# Engineering a nanobody against 65-kDa microtubule-associated protein 5

The target is 65-kDa microtubule-associated protein 5 from Mesangiospermae.

Target sequence: MKELVFKRQNELEEIYRGVHMDVNSDAARQLLINLIESGDVDLSNLLSSMDDEITKAKQEALSRKDILDKVEKWKHASEEEKWLDDYEKVNLI

Starting nanobody, numbered sequentially: DVQLVESGGGLVQPGGSLRLSCAASESISSIKFLAWYRQGPGEQRELVAVITSGRVTVYADSVKGRFTISRDNAKNMVYLLMSNLRPEDTAVYYCNRLFSPPWGQGTQVTVSS

Predicted starting complex, target first:
Amino acid sequence: MKELVFKRQNELEEIYRGVHMDVNSDAARQLLINLIESGDVDLSNLLSSMDDEITKAKQEALSRKDILDKVEKWKHASEEEKWLDDYEKVNLI
Amino acid sequence: DVQLVESGGGLVQPGGSLRLSCAASESISSIKFLAWYRQGPGEQRELVAVITSGRVTVYADSVKGRFTISRDNAKNMVYLLMSNLRPEDTAVYYCNRLFSPPWGQGTQVTVSS
Repeated sequence: MKELVFKRQNELEEIYRGVHMDVNSDAARQLLINLIESGDVDLSNLLSSMDDEITKAKQEALSRKDILDKVEKWKHASEEEKWLDDYEKVNLI
Repeated sequence: DVQLVESGGGLVQPGGSLRLSCAASESISSIKFLAWYRQGPGEQRELVAVITSGRVTVYADSVKGRFTISRDNAKNMVYLLMSNLRPEDTAVYYCNRLFSPPWGQGTQVTVSS
């Protein structure tokens, strides 16, 4: 029961460490234990929410790197497209 | 993606009360777990309180009985009512979905005589 939650928490912590967004692991795990032991939380909903956040975390980590890469490529491509566009205007006739 | 902006921080005396607010850019009604985090001087951010879509609440032991998390889905707001504040509650407070690190600037709470 708690093992399934902590496995997902480990994955989240690893992803967020990779983008320098660490959160205190001991505090998070203690509060997750309190949430599970409350008996009022559906474990299936908790695991599903964690899986959704893992998917989002992977996308956010890729997007931060991918956005920076695309901005650099866009700058180079925009300069190239502008040169090609200016060339075509000059040589239309 | 939803943005959450914290407000309501300030300077209070020990034993005082303060209500923090968190305004969401989009509907929060479908968000199953919302949370407050805090980061004290020289410390890592820590999870302080959670509220579910069913309004079940859970708290860190250090704030249990003193803090109350609530949500207003109609207004897209999350609140943290802090009572009987102590100097160790001094921190920047953040609001976000549970399991997501706080991305925002937070709101500073300082408890000092």

Every structure here is a computed model, and every binding outcome is a prediction from such models rather than a measurement.

## Across the three CDRs

Following P102A, the target is predicted to be bound worse than by the running best, the starting nanobody. The CDR3 proline grazes target M21, whereas alanine keeps no steady contact. Nearby, binder P101 loses target Y16 and the framework shifts toward target D22, suggesting that the rigid proline helps position the loop.

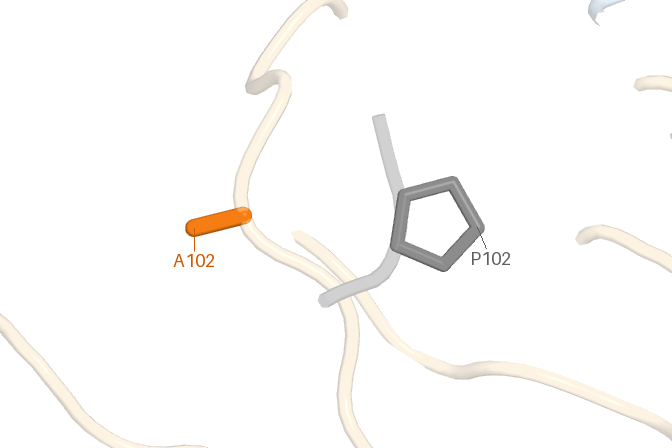
P102A, with the old binder overlaid on the new pose and no target residue near enough to draw; close-ups show old side chains gray, new ones orange and target residues blue. Here and below, any dashes link polar atoms that lie close in one sampled model; only those that persist from model to model count as bonds in the text.

The next variant carries K32Y, V56I and S100P, and is predicted to bind far less strongly than the running best. Originally, binder K32 brushes target N45 and S49, V56 rests against target D40, and S100 skims target Y16 and E53. The variant yields no reliable pose, so its contacts are unknown and no single mutation can be blamed.

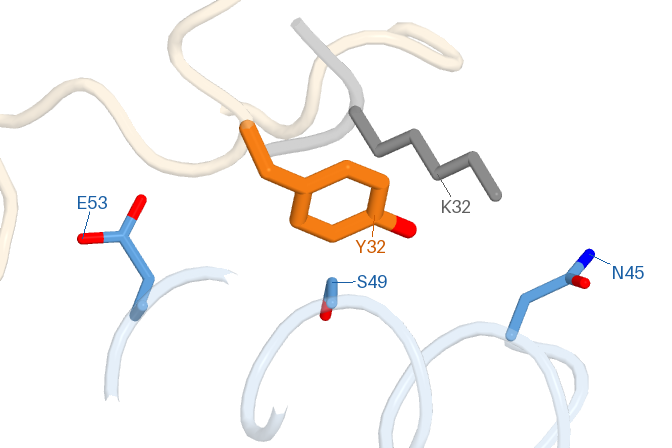
K32Y beside target N45, S49 and E53.

If we introduce F33S, V58H and L98Y, we expect much looser binding. Binder F33 lies against target L35, V41, N45, L46 and S49, V58 against L31, N34 and L35, and L98 only grazes L35 and E53. No convincing complex forms, perhaps because all three mutations put polar groups near the hydrophobic L35.

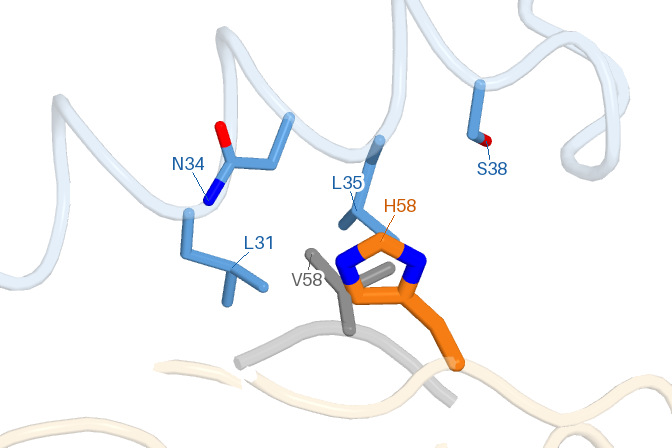
V58H near target L31, N34, L35 and S38.

Introduced together, V50L, V58F and S100R are a major setback for predicted binding. Both CDR2 valines touch target L31, and S100 sits at the edge of the interface. The larger replacements may crowd the target, though without a dependable pose this remains a guess.

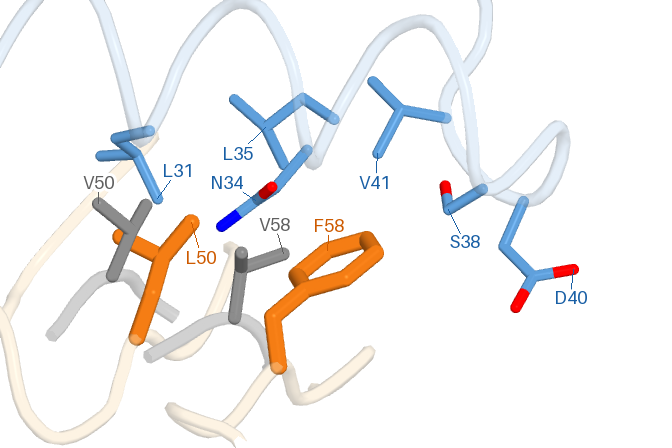
V58F and V50L with target L31, N34, L35, S38, D40 and V41.

With T52F, S100G and P101K, the binder likely ranks far below the running best. Binder T52 has only a glancing contact with target V41, while P101 nestles against target Y16 and M21. The variant cannot be placed reliably. A charge on that nonpolar patch and a more flexible CDR3 are both plausible causes.

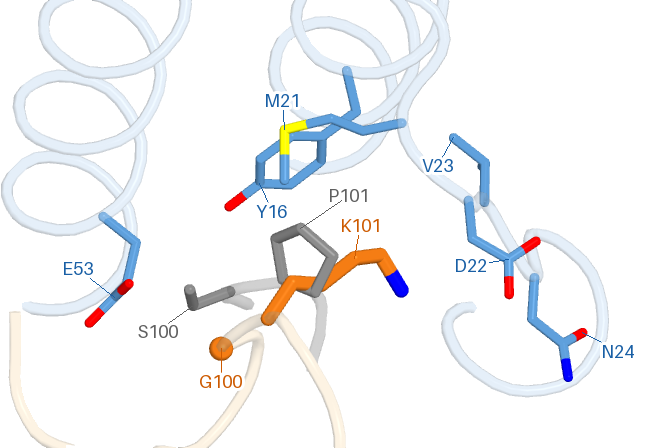
P101K and S100G near target Y16, M21, D22, V23, N24 and E53.

Following V58P, R97G and S100L, the target is expected to be bound much worse than by the running best, and the pose is uncertain. Glycine cannot make the salt bridge that binder R97 forms with target E53, and proline may distort the strand holding V58 against target L31 and L35. Neither effect is separated from that of S100L.

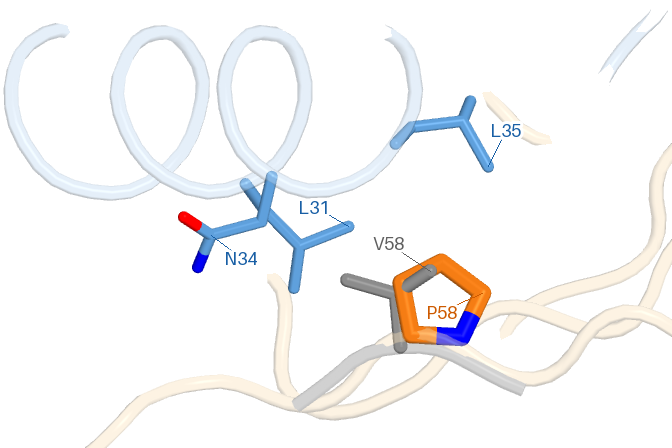
V58P near target L31, N34 and L35.

## The middle of CDR3

The L98H variant is predicted to bind far less strongly than the running best, with no credible pose. The leucine only brushes target L35 and E53, so lost contacts hardly explain the size of the drop. A polar ring may suit the surroundings of L35 poorly, or it may disturb the loop.

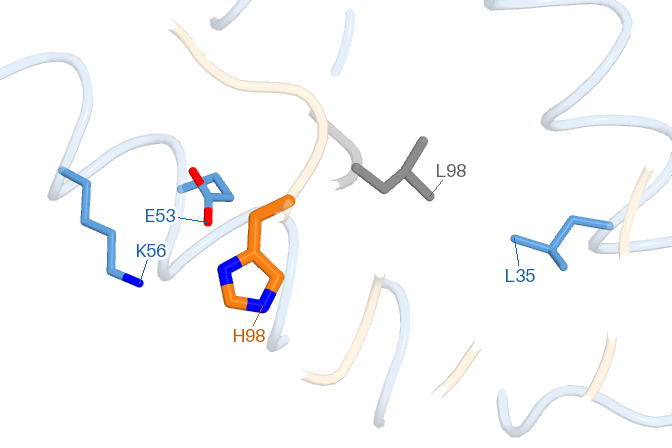
L98H overlaid on the earlier pose, with target L35, E53 and K56.

If we introduce F99I, the prediction is much looser binding, and the binder finds no settled position. Its F99 fills a largely hydrophobic pocket formed by target L12, L32, L46, M50 and E53. Isoleucine is also hydrophobic, but shorter and branched, so the pocket probably demands shape as well as nonpolar character.

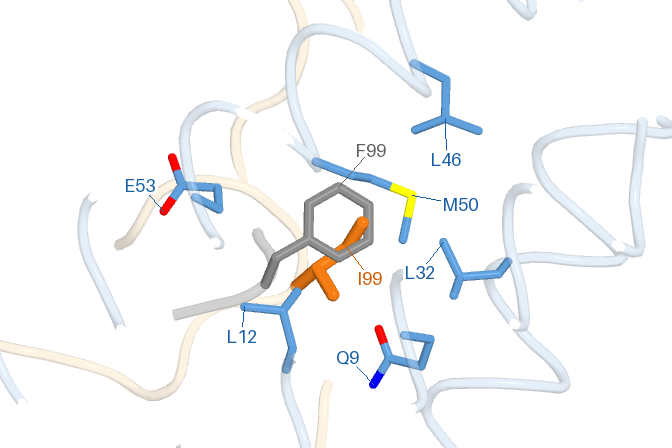
F99I among target Q9, L12, L32, L46, M50 and E53.

Introduced into this binder, P101V is a predicted improvement for binding. Valine meets target Y16 and M21, just as proline does. Elsewhere, binder Y37 leaves target V23, Q44 settles against D22 and V23, and R45 gains a backbone hydrogen bond to D22. The same framework shift accompanies P102A, so it cannot alone explain the gain; valine may simply fit the patch better. P101V is carried forward.

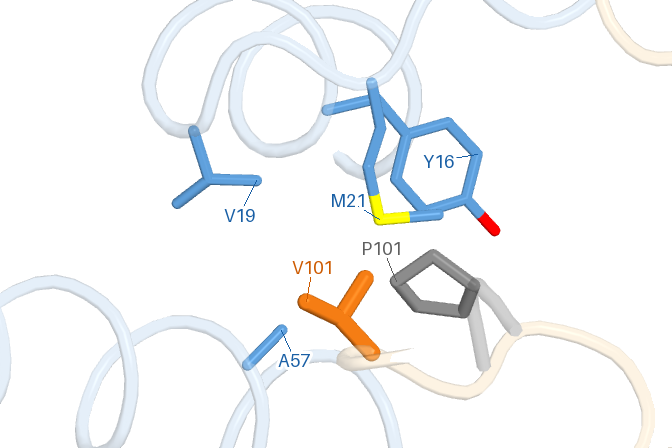
P101V, with the old binder overlaid on the new pose, beside target Y16, V19, M21 and A57.

## CDR1 and the CDR3 turn

With F33Y, the binder likely ranks below the running best. Tyrosine keeps target L35, V41, L46 and S49 and adds a hydrogen bond to the L46 backbone. However, it and binder K32 both lose target N45, and binder Q44 loses a hydrogen bond to target D22. In this background, the new bond apparently does not repay those losses.

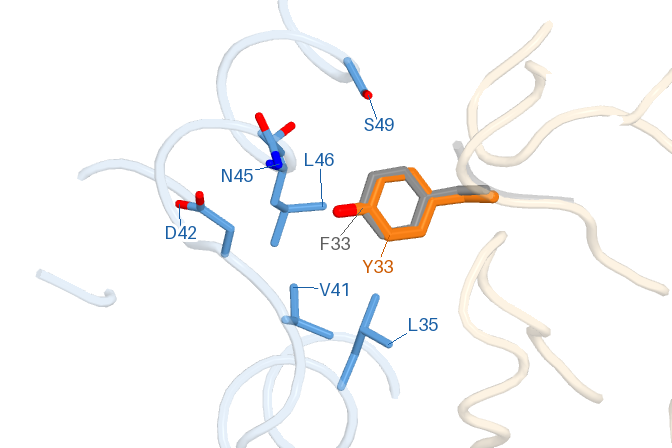
F33Y with target L35, V41, D42, N45, L46 and S49.

Following S100A, the target is predicted to be bound better than by the running best. Serine lightly touches target Y16, M21 and E53, and alanine only the latter two. The contacts do not explain the gain, though shedding a hydroxyl may lower the cost of excluding water. S100A joins P101V in the running best.

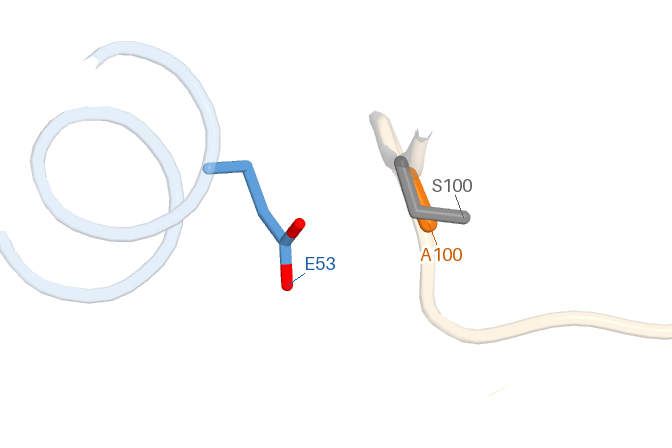
S100A beside target E53.

The V101E variant is computed to bind far less strongly than the running best. Glutamate keeps target Y16 and M21 and forms a salt bridge with R64, but gives up valine's contact with A57. Binder R45 also loses its backbone bond to target D22, and binder L47 leaves target A28. Placing a charge on a nonpolar patch probably costs more than the salt bridge returns.

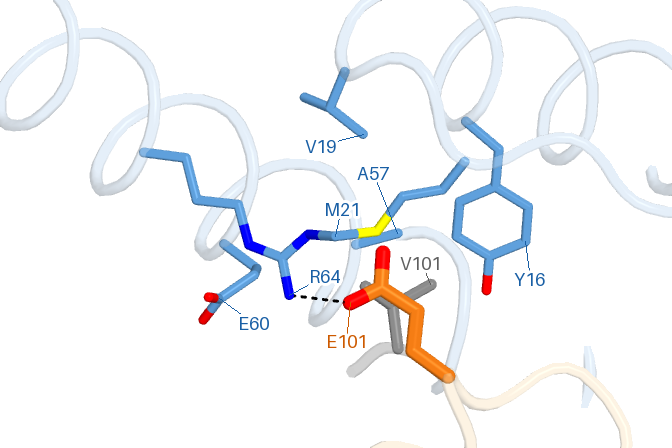
V101E with target Y16, V19, M21, A57, E60 and R64.

## The helical face and its rim

If we introduce V58Y, Y59K and F99L, we expect much looser binding, with no trustworthy pose. In the running best, V58 sits against target L31, N34 and L35, Y59 skims L31 and N34, and F99 both fills its pocket and hydrogen-bonds through its backbone to target Y16. Losing that ring may matter, as F99I suggests, but the CDR2 mutations could also contribute.

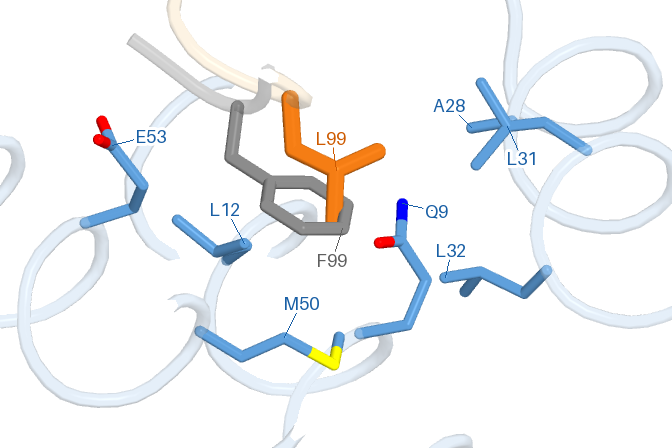
F99L among target Q9, L12, A28, L31, L32, M50 and E53.

Together, F33R, V50D and F99Y are a large predicted setback, leaving the pose unresolved. They put charges where binder F33 meets target L35 and L46 and where V50 meets target L31, and add a hydroxyl to the ring in the pocket. Any of these could be costly on so hydrophobic a surface.

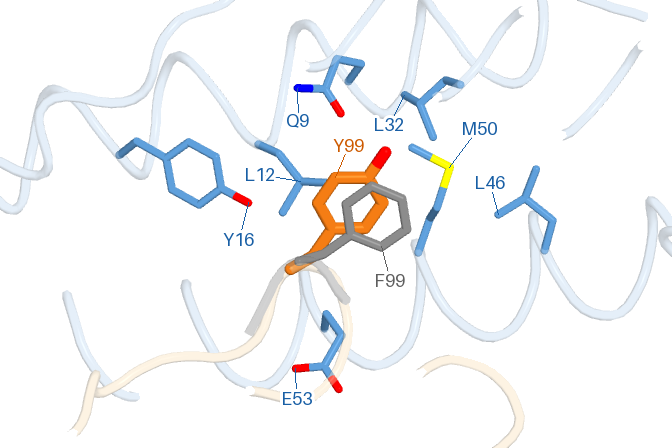
F99Y overlaid on the earlier pose, with target Q9, L12, Y16, L32, L46, M50 and E53.

With F33Y, V56T and L98M, the binder likely ranks above the running best. T56 keeps valine's contact with target D40 and adds a hydrogen bond to it, while M98 presses against target L35, which leucine only grazes. Y33 retains target L35, L46 and S49 but not V41 or N45. Elsewhere, binder Q44 gains a hydrogen bond to target N24 and R97 lies closer against E53, while K32 and V50 lose N45 and L31, respectively.

Because F33Y alone lowers predicted binding in an earlier background, its partners may supply the gain, but this step isolates none of them. All three are carried forward.

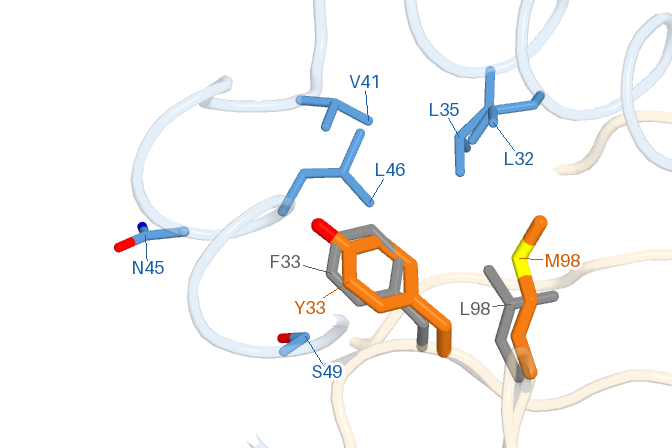
F33Y and L98M with target L32, L35, V41, N45, L46 and S49.

Following P102L, the target is expected to be bound worse than by the running best. Proline now rests on target M21 and V23, whereas leucine contacts E60 instead. Binder W103 loses target V19, and Q44 loses its bond to target N24. Since both smaller and larger replacements fall short, proline's hold on the backbone is probably what counts.

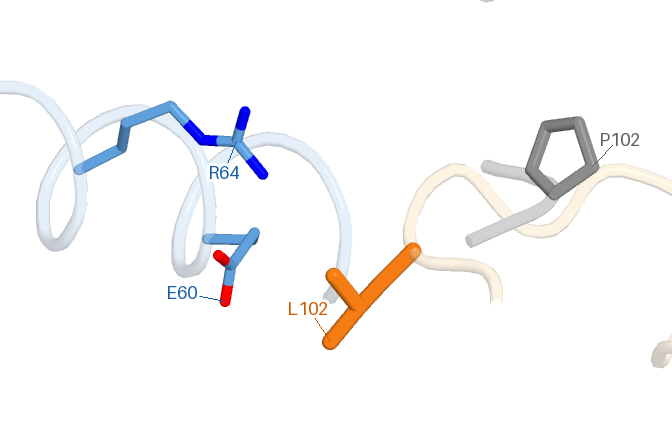
P102L, with the old binder overlaid on the new pose, near target E60 and R64.

The variant with Y33N, R97Q and F99Y is predicted to bind far less strongly than the running best and has no reliable pose. It removes the ring lying on target L35 and L46, the charge paired with target E53, and the purely nonpolar ring in the pocket. Their separate costs are unknown.

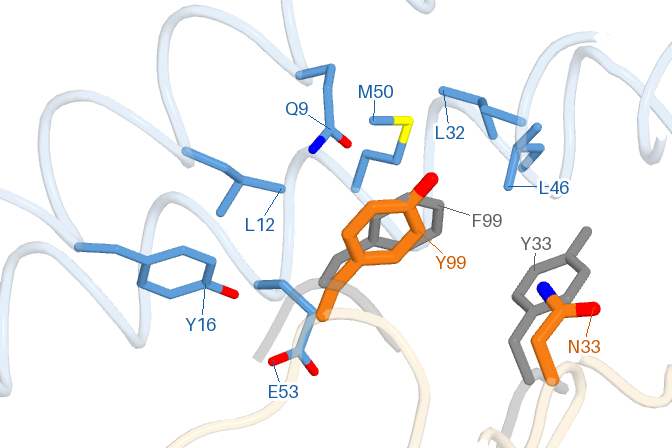
F99Y and Y33N with target Q9, L12, Y16, L32, L46, M50 and E53.

## What the target wants

The best design overall carries F33Y, V56T, L98M, S100A and V101 in place of P101. It is predicted to bind far better than the start, with a confidently modeled interface.

Final sequence: DVQLVESGGGLVQPGGSLRLSCAASESISSIKYLAWYRQGPGEQRELVAVITSGRTTVYADSVKGRFTISRDNAKNMVYLLMSNLRPEDTAVYYCNRMFAVPWGQGTQVTVSS

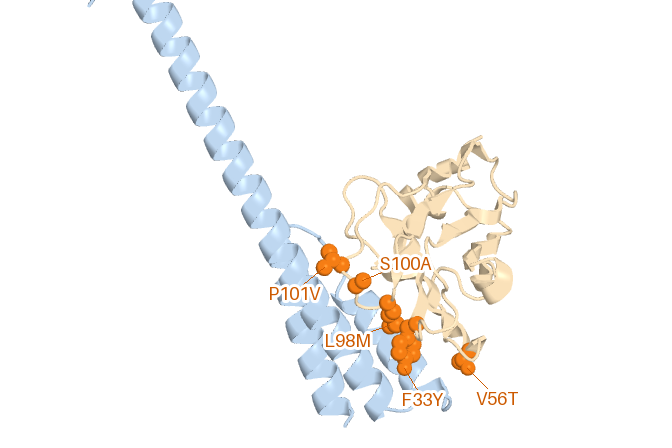
The final complex, with the target pale blue, the binder pale orange and side chains that differ from the start as orange spheres.

The predictions favor a mostly hydrophobic binding face, with F99 in the pocket lined by target L12, L32, L46 and M50. Beside it, they favor a small A100, a nonpolar V101 against target Y16, M21 and A57, and proline at 102. The best design covers target L35 with an aromatic residue at 33, V58 and M98, although the evidence for these comes largely from combined mutations.

Polar contacts border this core: binder R97 pairs with target E53, T56 with D40, and framework Q44 and R45 with D22 and N24. Framework L47 and W103 extend the nonpolar contact to target L31 and M21.

The predictions argue against replacing F99 or P102, and against histidine at 98 or glutamate at 101. A new hydrogen bond or salt bridge appears worthwhile only when the surrounding fit survives.